The binder covers a patch on a class I SAM-dependent methyltransferase made of two helical stretches and the loops around them. Prolines, alanines and a leucine give this surface much of its character, with acidic and polar side chains close by. The binder is a nanobody (VHH) of 114 residues, numbered sequentially rather than by an antibody scheme. All structures and binding effects here are computed predictions, and none is an experimental finding.

Target sequence: MFSAFRKYLLIPRLIRLSSAAPKDPRTAWDRFWGDIRSTGATGDVLWDSGSDHELNGYLPQMAQLDPSLPVVDVGCGNGSFTRLLAKHFPHALGLDYSANAVERARQESAGTTTASYAVCDMTAPDAAQTVATALEAAGWTGDANIFIRGVLHVLDRSGRAALAANLLPVVGTRGGVFLTETNFPGTPVDYVSHLGATRSSIPAPLEWAIRGLPMPGRFGAAQRAKAFAAADWNLIVEGSASIETRPLSNPSTPDLIPGYFALLRARQR

Starting nanobody: QVQLVETGGGLVQPGGSLRLSCTASGFTGIIRWMTWYRQAPGKQRELVAVIIVRANYTNYTDSVRGRFTISRDNTKNMVYLQMNSLKPEDTAVYYCNVNGSSSWGQGTQVTVSS

Folding the sequences together gives this model.
């Protein structure tokens, strides 16, 4: 295997592809969702495997969440996990700051009466109000559970801290946060090579993400501890996760990205 | 049942300062966040500042960041808005809110006029 040296031959191509992405992350994500033609195992969205296998793997860790509370899916995208969560909680509220993502999530979820969606930037000053309003519209007041998949690793330090602070009024004393994030140990070149990129060939959903979006960051235990400060949050459990992509190399098998999960509750005072 | 009373508004020259106060009474639950909003004539009510009580975390809309400071008195269910470097575009009726409640006070008028 010549992968260590040959992967650096990707750098000029990655720079060229990523140079077209909007610098503002909100603009980049909204454009990305506006341009998607299809979703699921054969669609344009890299992180939409079209299966429930990943969520089913989290259920033992999520068992400590109160199942009588609604769940808020932060960064819901097209709603694929929101619809899965709606099978395990009495209501699932999907949030995304891309209006295009929310519109697609609503369209794809028309048959799921226990799912609803709202445009919300969880880092914004109005986040707590927006979540409260959206839950009330679905008939829910009080505490909620939080599910986060693939959001924190693309936020900077201040965005992560803002998100964590805004979740406190949502979870209250009864709710909890389950998060799962990509935590790839290598460079961006290592990441795309892991997903099958070579100097001559990049899988189409991966190329689409590179063209439209900023490269992902890392989110592990150190980043979780900084964002979810111990003064406000109690860590229940953490560990390694496997984040599914849609199938890339084998049409019947999702590819996997190394990840990190944690379960947290607001510290009681 | 929830009653909100805003005070501290007035007429001030550009560059001046005001400190708004809000008292919440009749609230029976746990206060989780408090906000200041403002509404200029003919415009929608807009968020100005928020404090997340548990984390003592504050955030602001961009137009006031660095000039306004939200704070609270934990013992008195009071929230304050210190407004510095006031501009004519800050002219509005200012309202406080608790937990996104549908209850509103009468507000306090802030007028910044040359």
């Amino acid at each position: 295997m010549f992968s260590a040296f040959r992967k650096y031959l990707l750098i000029p191509r990655l720079i060229r592809l990523s140079s077209a992405a909007p610098k503002d992350p909100r603009t980049a994500w909204d454009r990305f969702w506006g341009d998607i033609r299809s979703t699921g195992a054969t669609g344009d969205v890299l992180w939409d495997s079209g299966s429930d296998h990943e969520l089913n793997g989290y259920l033992p860790q999520m068992a400590q969440l109160d199942p009588s509370l609604p769940v808020v899916d932060v960064g819901c995208g097209n709603g694929s996990f929101t619809r899965l969560l709606a099978k395990h909680f009495p209501h699932a509220l999907g949030l995304d700051y891309s209006a295009n993502a929310v519109e697609r999530a609503r369209q794809e979820s028309a048959g799921t009466t226990t799912a609803s969606y709202a445009v919300c930037d969880m880092t914004a000053p109005d986040a707590a109000q927006t979540v409260a309003t959206a839950l009330e519209a679905a008939g829910w007041t009080g505490d909620a559970n939080i599910f986060i998949r693939g959001v924190l690793h693309v936020l900077d330090r201040s965005g992560r801290a803002a998100l964590a602070a805004n979740l406190l009024p949502v979870v209250g004393t009864r709710g909890g946060v389950f998060l799962t994030e990509t935590n790839f140990p290598g460079t961006p070149v290592d990441y795309v090579s892991h997903l099958g990129a070579t100097r001559s060939s990049i899988p189409a959903p991966l190329e689409w993400a590179i063209r439209g979006l900023p490269m992902p960051g890392r989110f592990g235990a150190a980043q979780r501890a900084k964002a979810f400060a111990a003064a406000d949050w109690n860590l229940i459990v953490e560990g390694s996760a496997s984040i599914e992509t849609r199938p890339l190399s084998n049409p019947s098998t999702p590819d996997l990205i190394p990840g990190y999960f944690a379960l947290l509750r607001a510290r009681q005072r | 049942q929830v009653q909100l009373v805003e005070t501290g508004g007035g007429l001030v020259q550009p560059g001046g300062s005001l400190r708004l106060s809000c008292t919440a009474s009749g609230f029976t639950g746990i206060i989780r966040w408090m906000t200041w909003y403002r509404q200029a004539p003919g415009k929608q009510r807009e968020l100005v500042a928020v404090i997340i009580v548990r984390a003592n975390y504050t955030n602001y809309t961009d137009s006031v960041r660095g000039r306004f400071t939200i704070s609270r008195d934990n013992t008195k269910n009071m929230v304050y808005l210190q407004m510095n470097s006031l501009k004519p575009e800050d002219t509005a009726v200012y309202y406080c809110n608790v937990n996104g409640s549908s209850s509103w006070g009468q507000g306090t008028q802030v007028t910044v006029s040359s």

In the starting model, Arg32 of the binder's CDR1 forms a salt bridge with target Asp143, and it both rests on target Pro169 and hydrogen bonds to its backbone. Its neighbour Trp33 lies across target Ala128, Gln129, Ala132 and Pro169. Framework Leu47 covers target Pro125 and Asp126. In CDR2, Val50 and Asn59 meet target Pro125, Ile52 meets Pro169, Arg54 meets Leu168 and the backbone of Arg267, and Tyr57 meets Ala162 and Ala165.

Round 1. Carrying R54Q and G100F, the nanobody is predicted to be a far weaker binder than the starting design, which remains the incumbent, the best design so far and the base for the next mutation. Binder Arg54 normally hydrogen bonds to the backbone of target Arg267, and Gly100 in CDR3 just brushes target Gln129. The variant cannot be placed with confidence. Glutamine may fall short of that backbone, or phenylalanine may crowd CDR3, but the two effects cannot be separated.

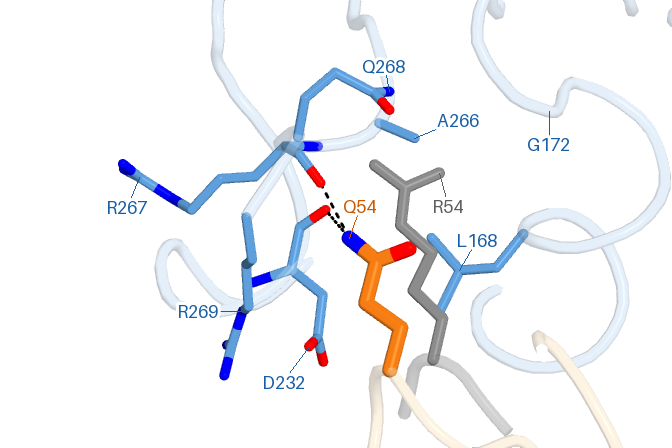
R54Q near target Leu168 and Arg267, with the old side chain in gray, the new one in orange and target residues in blue. Only one of the repeated predictions is pictured each time, with dashes for its possible hydrogen bonds; the discussion ignores those that don't recur across predictions.

Round 2. The modelled interface after V50I and I52Q is far less stable. In the incumbent, binder Val50 and Ile52 sit against the rings of target Pro125 and Pro169, respectively, whereas the variant has no reliable pose. Extra bulk at one proline or a polar amide at the other could spoil a close hydrophobic fit.

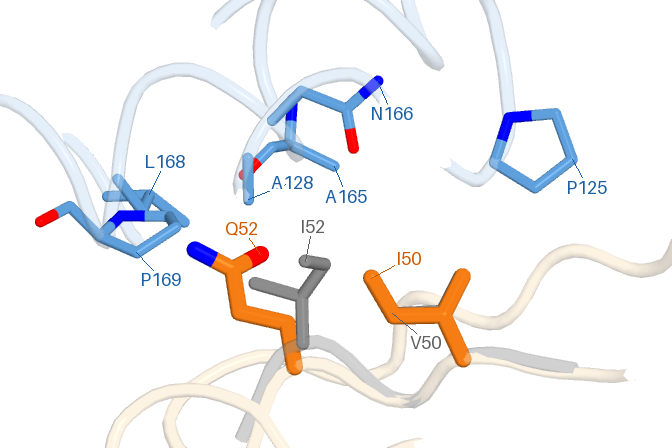
V50I and I52Q overlaid on the earlier pose, with target Pro125, Ala165 and Pro169.

Round 3. The interaction made by the R54I and N59D variant is predicted to gain strength over the incumbent, and both mutations are carried forward. Binder Ile54 still lies against target Leu168 but gives up the hydrogen bond to Arg267, which is apparently dispensable. Binder Asp59 rests on target Pro125 as the similarly shaped asparagine does. An aliphatic side chain may be a better partner for the leucine, although either mutation could supply the gain.

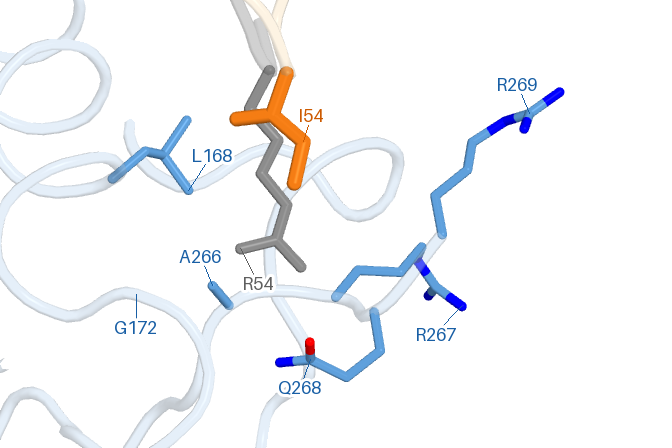
R54I beside target Leu168, Ala266 and Arg267.

Round 4. After V50L and I52T, the predicted affinity for the target is far lower. No dependable binding mode replaces the contacts with target Pro125 and Pro169. Leucine is longer than valine and branches differently, while threonine is smaller and more polar than isoleucine. As in round 2, enlarging binder position 50 is confounded with making position 52 polar.

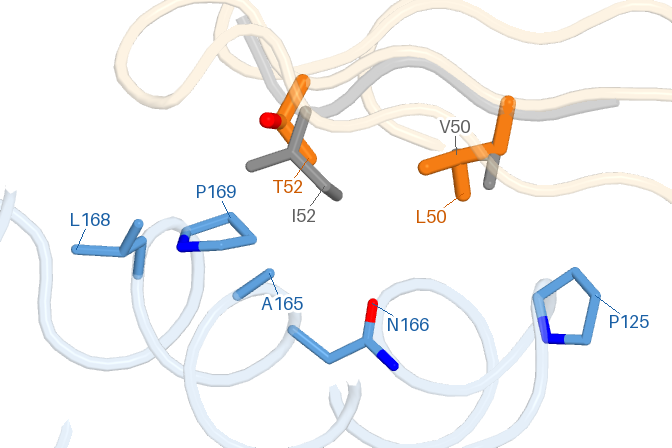
V50L and I52T overlaid on the earlier pose, with target Pro125 and Pro169.

Round 5. Carrying A55V, the nanobody is expected to bind far more weakly than the incumbent. Ala55 in CDR2 only grazes target Leu168 and Asp232, yet valine here leaves the pose uncertain. Such light contacts do not explain the loss; perhaps the loop cannot accommodate a larger side chain.

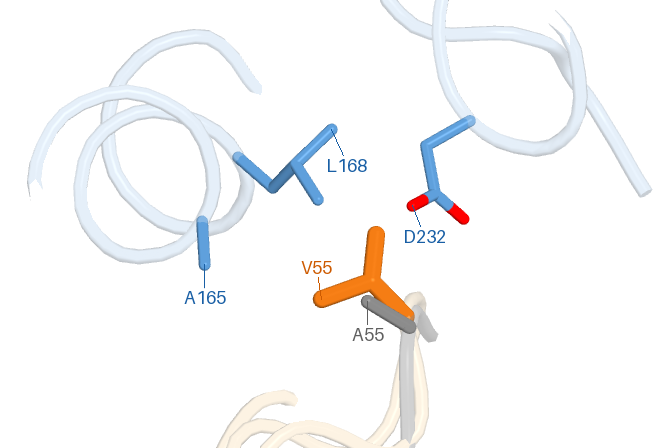
A55V overlaid on the earlier pose, near target Leu168 and Asp232.

Round 6. The interface after G100K is computed to be far less stable. Binder Gly100 hardly reaches target Gln129, and the lysine variant cannot be positioned reliably. Because the mutation comes alone, the loss belongs to this position. Glycine may allow a backbone conformation, or a close approach to the target, that a side chain obstructs.

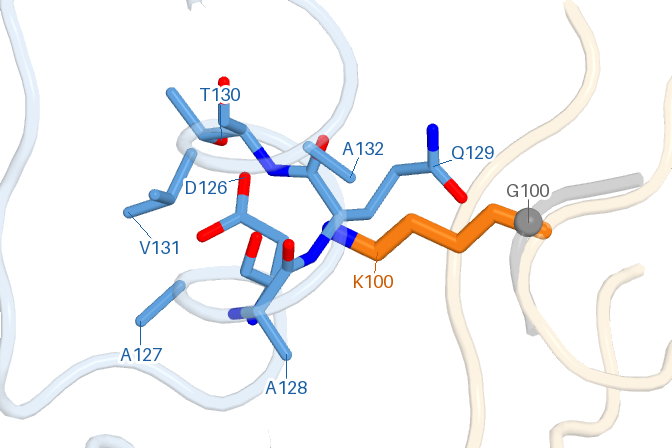
G100K overlaid on the earlier pose, near target Asp126, Gln129 and Ala132.

Round 7. The modelled interaction of the R32K and G100S variant loses a great deal of strength against the incumbent. The pose is too uncertain to tell whether binder Lys32 inherits the salt bridge with target Asp143, or whether Ser100 stays near target Gln129. Lysine preserves the charge, and round 6 casts suspicion on replacing the glycine, but this pair alone does not identify the cause.

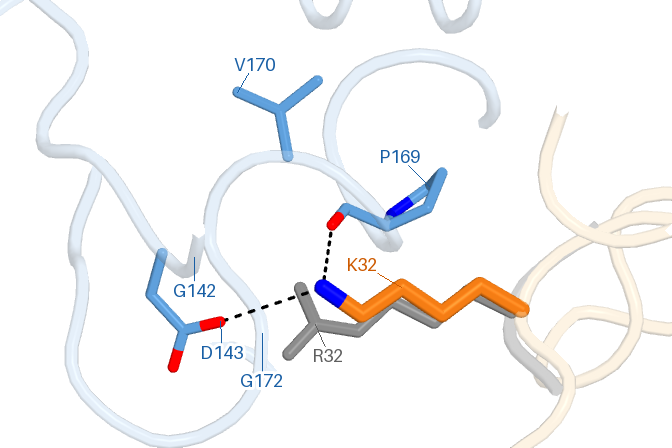
R32K beside target Asp143 and Pro169.

Round 8. After R32I, the computed affinity is far lower. The nanobody adopts a different pose, with its Ile32 against target Tyr8 instead of Asp143 and Pro169. An isoleucine side chain can make neither the salt bridge nor the hydrogen bond, which suggests that these polar contacts help hold CDR1 on the original site.

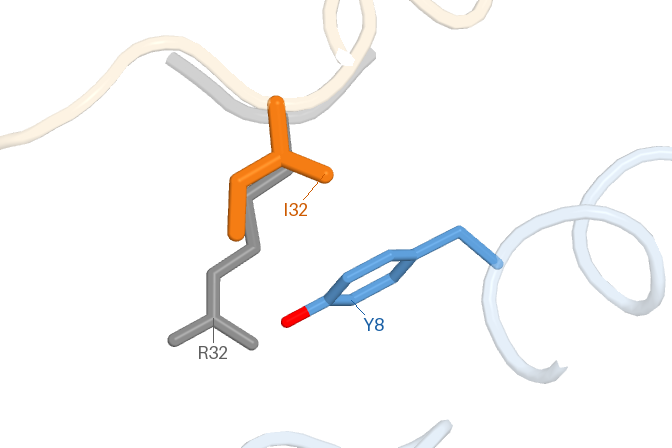
R32I beside target Tyr8, with the earlier binder laid onto the variant's pose.

Round 9. Carrying R32N and W33Y, the nanobody is predicted to be far weaker than the incumbent as a binder. No convincing pose emerges. Asparagine lacks the charge and reach that binder Arg32 offers target Asp143, and tyrosine has less ring surface than Trp33 to spread over target Ala128, Ala132 and Pro169. Either deficit could be responsible.

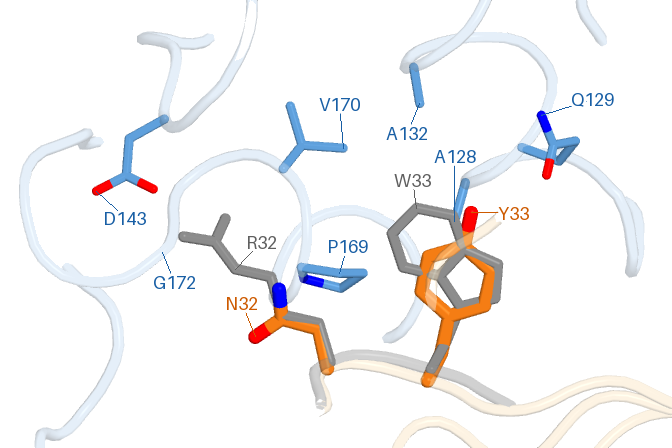
R32N and W33Y overlaid on the earlier pose, with target Ala128, Ala132, Asp143 and Pro169.

Round 10. The predicted interface after A55Y and Y57F is far less stable. The first mutation puts a large ring where binder Ala55 skims target Leu168 and Asp232. The second removes the hydroxyl from binder Tyr57, which lies on target Ala162 and Ala165. The variant's placement is unresolved. Crowding at position 55 would agree with round 5, though the hydroxyl may matter too.

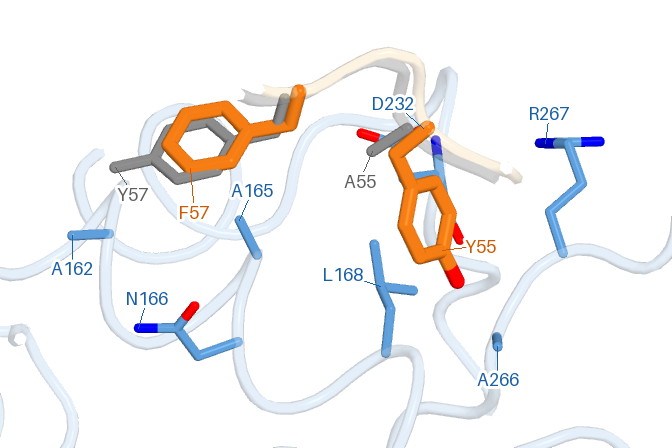
A55Y and Y57F overlaid on the earlier pose, with target Ala162, Ala165, Leu168 and Asp232.

Round 11. The interaction made by the R32K and I54L variant is expected to gain strength, and this design becomes the incumbent. Binder Lys32 keeps the salt bridge with target Asp143, along with the packing and backbone hydrogen bond at Pro169. Binder Leu54 stays on target Leu168 and also reaches Arg269. Leucine's shape may fit better, but neither mutation is isolated. Since lysine is tolerated here, G100S becomes the likelier cause of the loss in round 7.

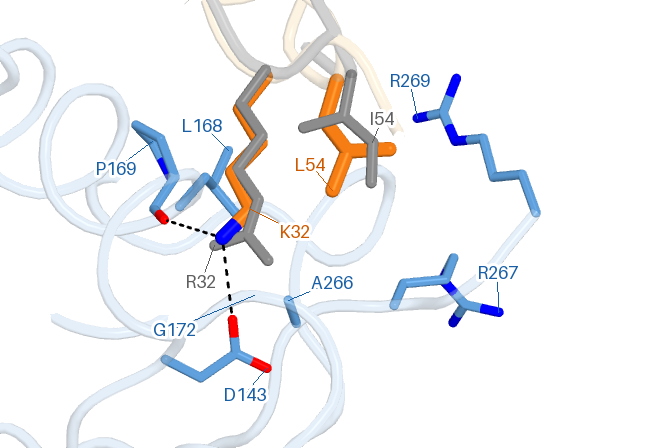
R32K and I54L with target Asp143, Leu168, Pro169 and Arg269.

Round 12. After Y57Q, the modelled affinity is far lower. Binder Tyr57 covers target Ala162 and Ala165, about a helical turn apart, while the glutamine variant settles into no clear pose. These small side chains probably present a flat surface that suits a ring better than a flexible amide.

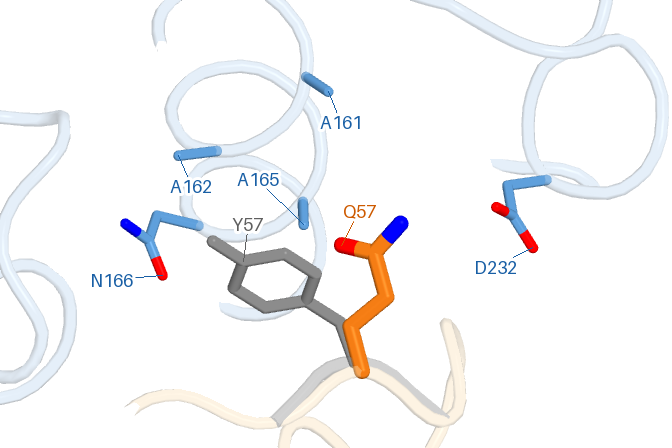
Y57Q overlaid on the earlier pose, near target Ala162 and Ala165.

Round 13. Carrying L54V and D59T, the nanobody is computed to be a far weaker binder than the incumbent. Binder Leu54 contacts target Leu168 and Arg269, and Asp59 contacts target Pro125, but their replacements cannot be located with confidence. Valine may be too short, or threonine's branching and lack of charge may be unsuitable.

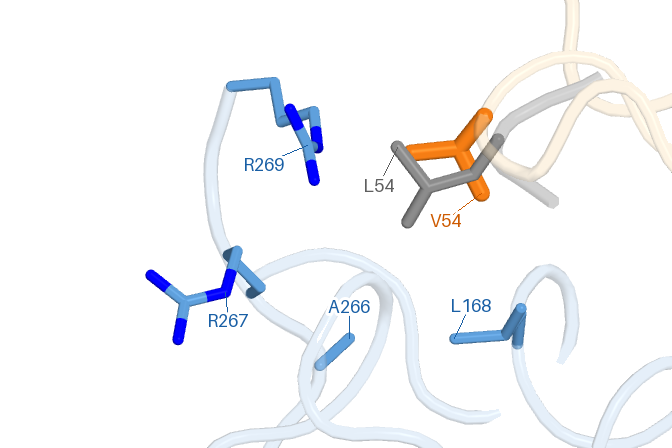
L54V beside target Leu168 and Arg269.

Round 14. The interface after V50K and G100Q is predicted to be far less stable. There is no trustworthy pose to inspect. Lysine brings a charge to where binder Val50 meets the nonpolar ring of target Pro125, and glutamine replaces the sensitive glycine near target Gln129. Each is a plausible liability.

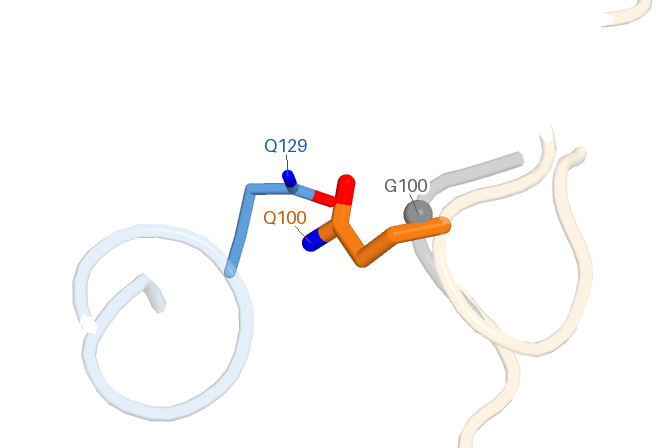
G100Q overlaid on the earlier pose, near target Gln129.

Round 15. The computed interaction of the S102K variant gains strength over the incumbent, and the mutation is kept. Ser102 in CDR3 has no consistent contact with the target, whereas Lys102 forms a salt bridge with target Glu136. With no other mutation involved, the likely explanation is that a long, positive side chain reaches an acidic partner that serine cannot.

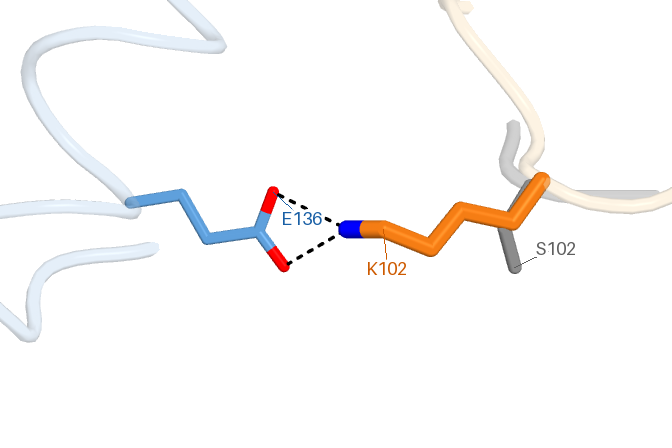
S102K beside target Glu136.

Round 16. After Y57H and K102A, the predicted affinity is lower, so the incumbent stands. Binder His57 still rests on target Ala162 and Ala165, consistent with a ring suiting that surface. Binder Ala102 loses the salt bridge with target Glu136 and finds no steady contact in its place. That loss probably contributes, though histidine's smaller ring may also carry a cost.

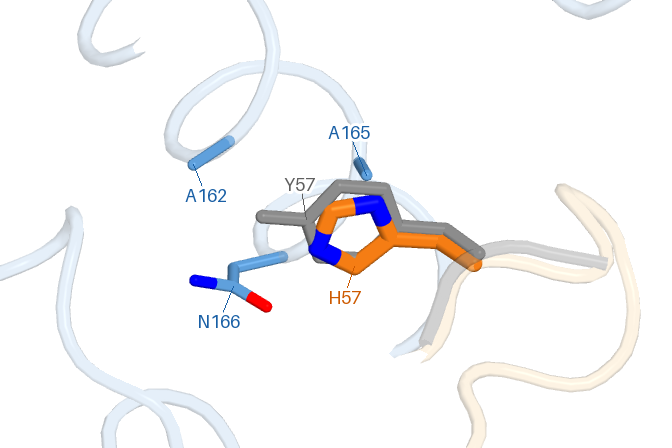
Y57H beside target Ala162, Ala165 and Asn166.

Round 17. Carrying D59G, the nanobody is expected to bind far more weakly than the incumbent. Binder Asp59 lies against target Pro125, which Gly59 only grazes. Removing the side chain probably leaves the proline less well covered, and glycine's flexibility may also loosen this end of CDR2.

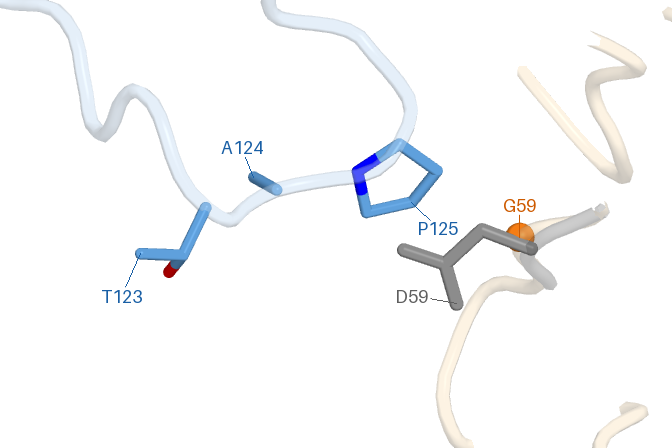
D59G near target Thr123, Ala124 and Pro125.

The best design overall is the one from round 15. It differs from the start by R32K, R54L, N59D and S102K, is predicted to bind far better, and has a confidently modelled interface.

Final nanobody: QVQLVETGGGLVQPGGSLRLSCTASGFTGIIKWMTWYRQAPGKQRELVAVIIVLANYTDYTDSVRGRFTISRDNTKNMVYLQMNSLKPEDTAVYYCNVNGSKSWGQGTQVTVSS

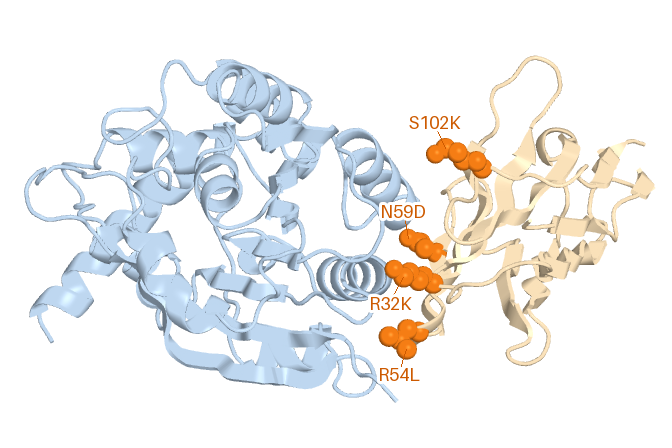
The final complex, with the target in pale blue, the binder in pale orange and the side chains that differ from the start as orange spheres.

Against this target, the predictions favor close packing over the prolines and alanines, supported by positive charges that reach the nearby acids. Binder position 32 suits lysine or arginine, which pairs with target Asp143 and hydrogen bonds to the backbone of Pro169. Lysine at binder position 102, facing target Glu136, is the only gain traced to a single mutation.

For the packing, the predictions favor keeping binder Trp33 across target Ala128, Gln129, Ala132 and Pro169, Val50 on target Pro125, and Ile52 on target Ala165 and Pro169, although these residues are only ever mutated in pairs. Binder Leu47 also covers target Pro125 and Asp126 but is untested. The best model has leucine at position 54 against target Leu168, a tyrosine ring at 57 over target Ala162 and Ala165, and aspartate at 59 against target Pro125.

The predictions disfavor removing the binder's charge at position 32, its ring at 57 or its side chain at 59. They also disfavor enlarging binder Ala55 or Gly100, which appear to need to stay small even though they scarcely touch the target.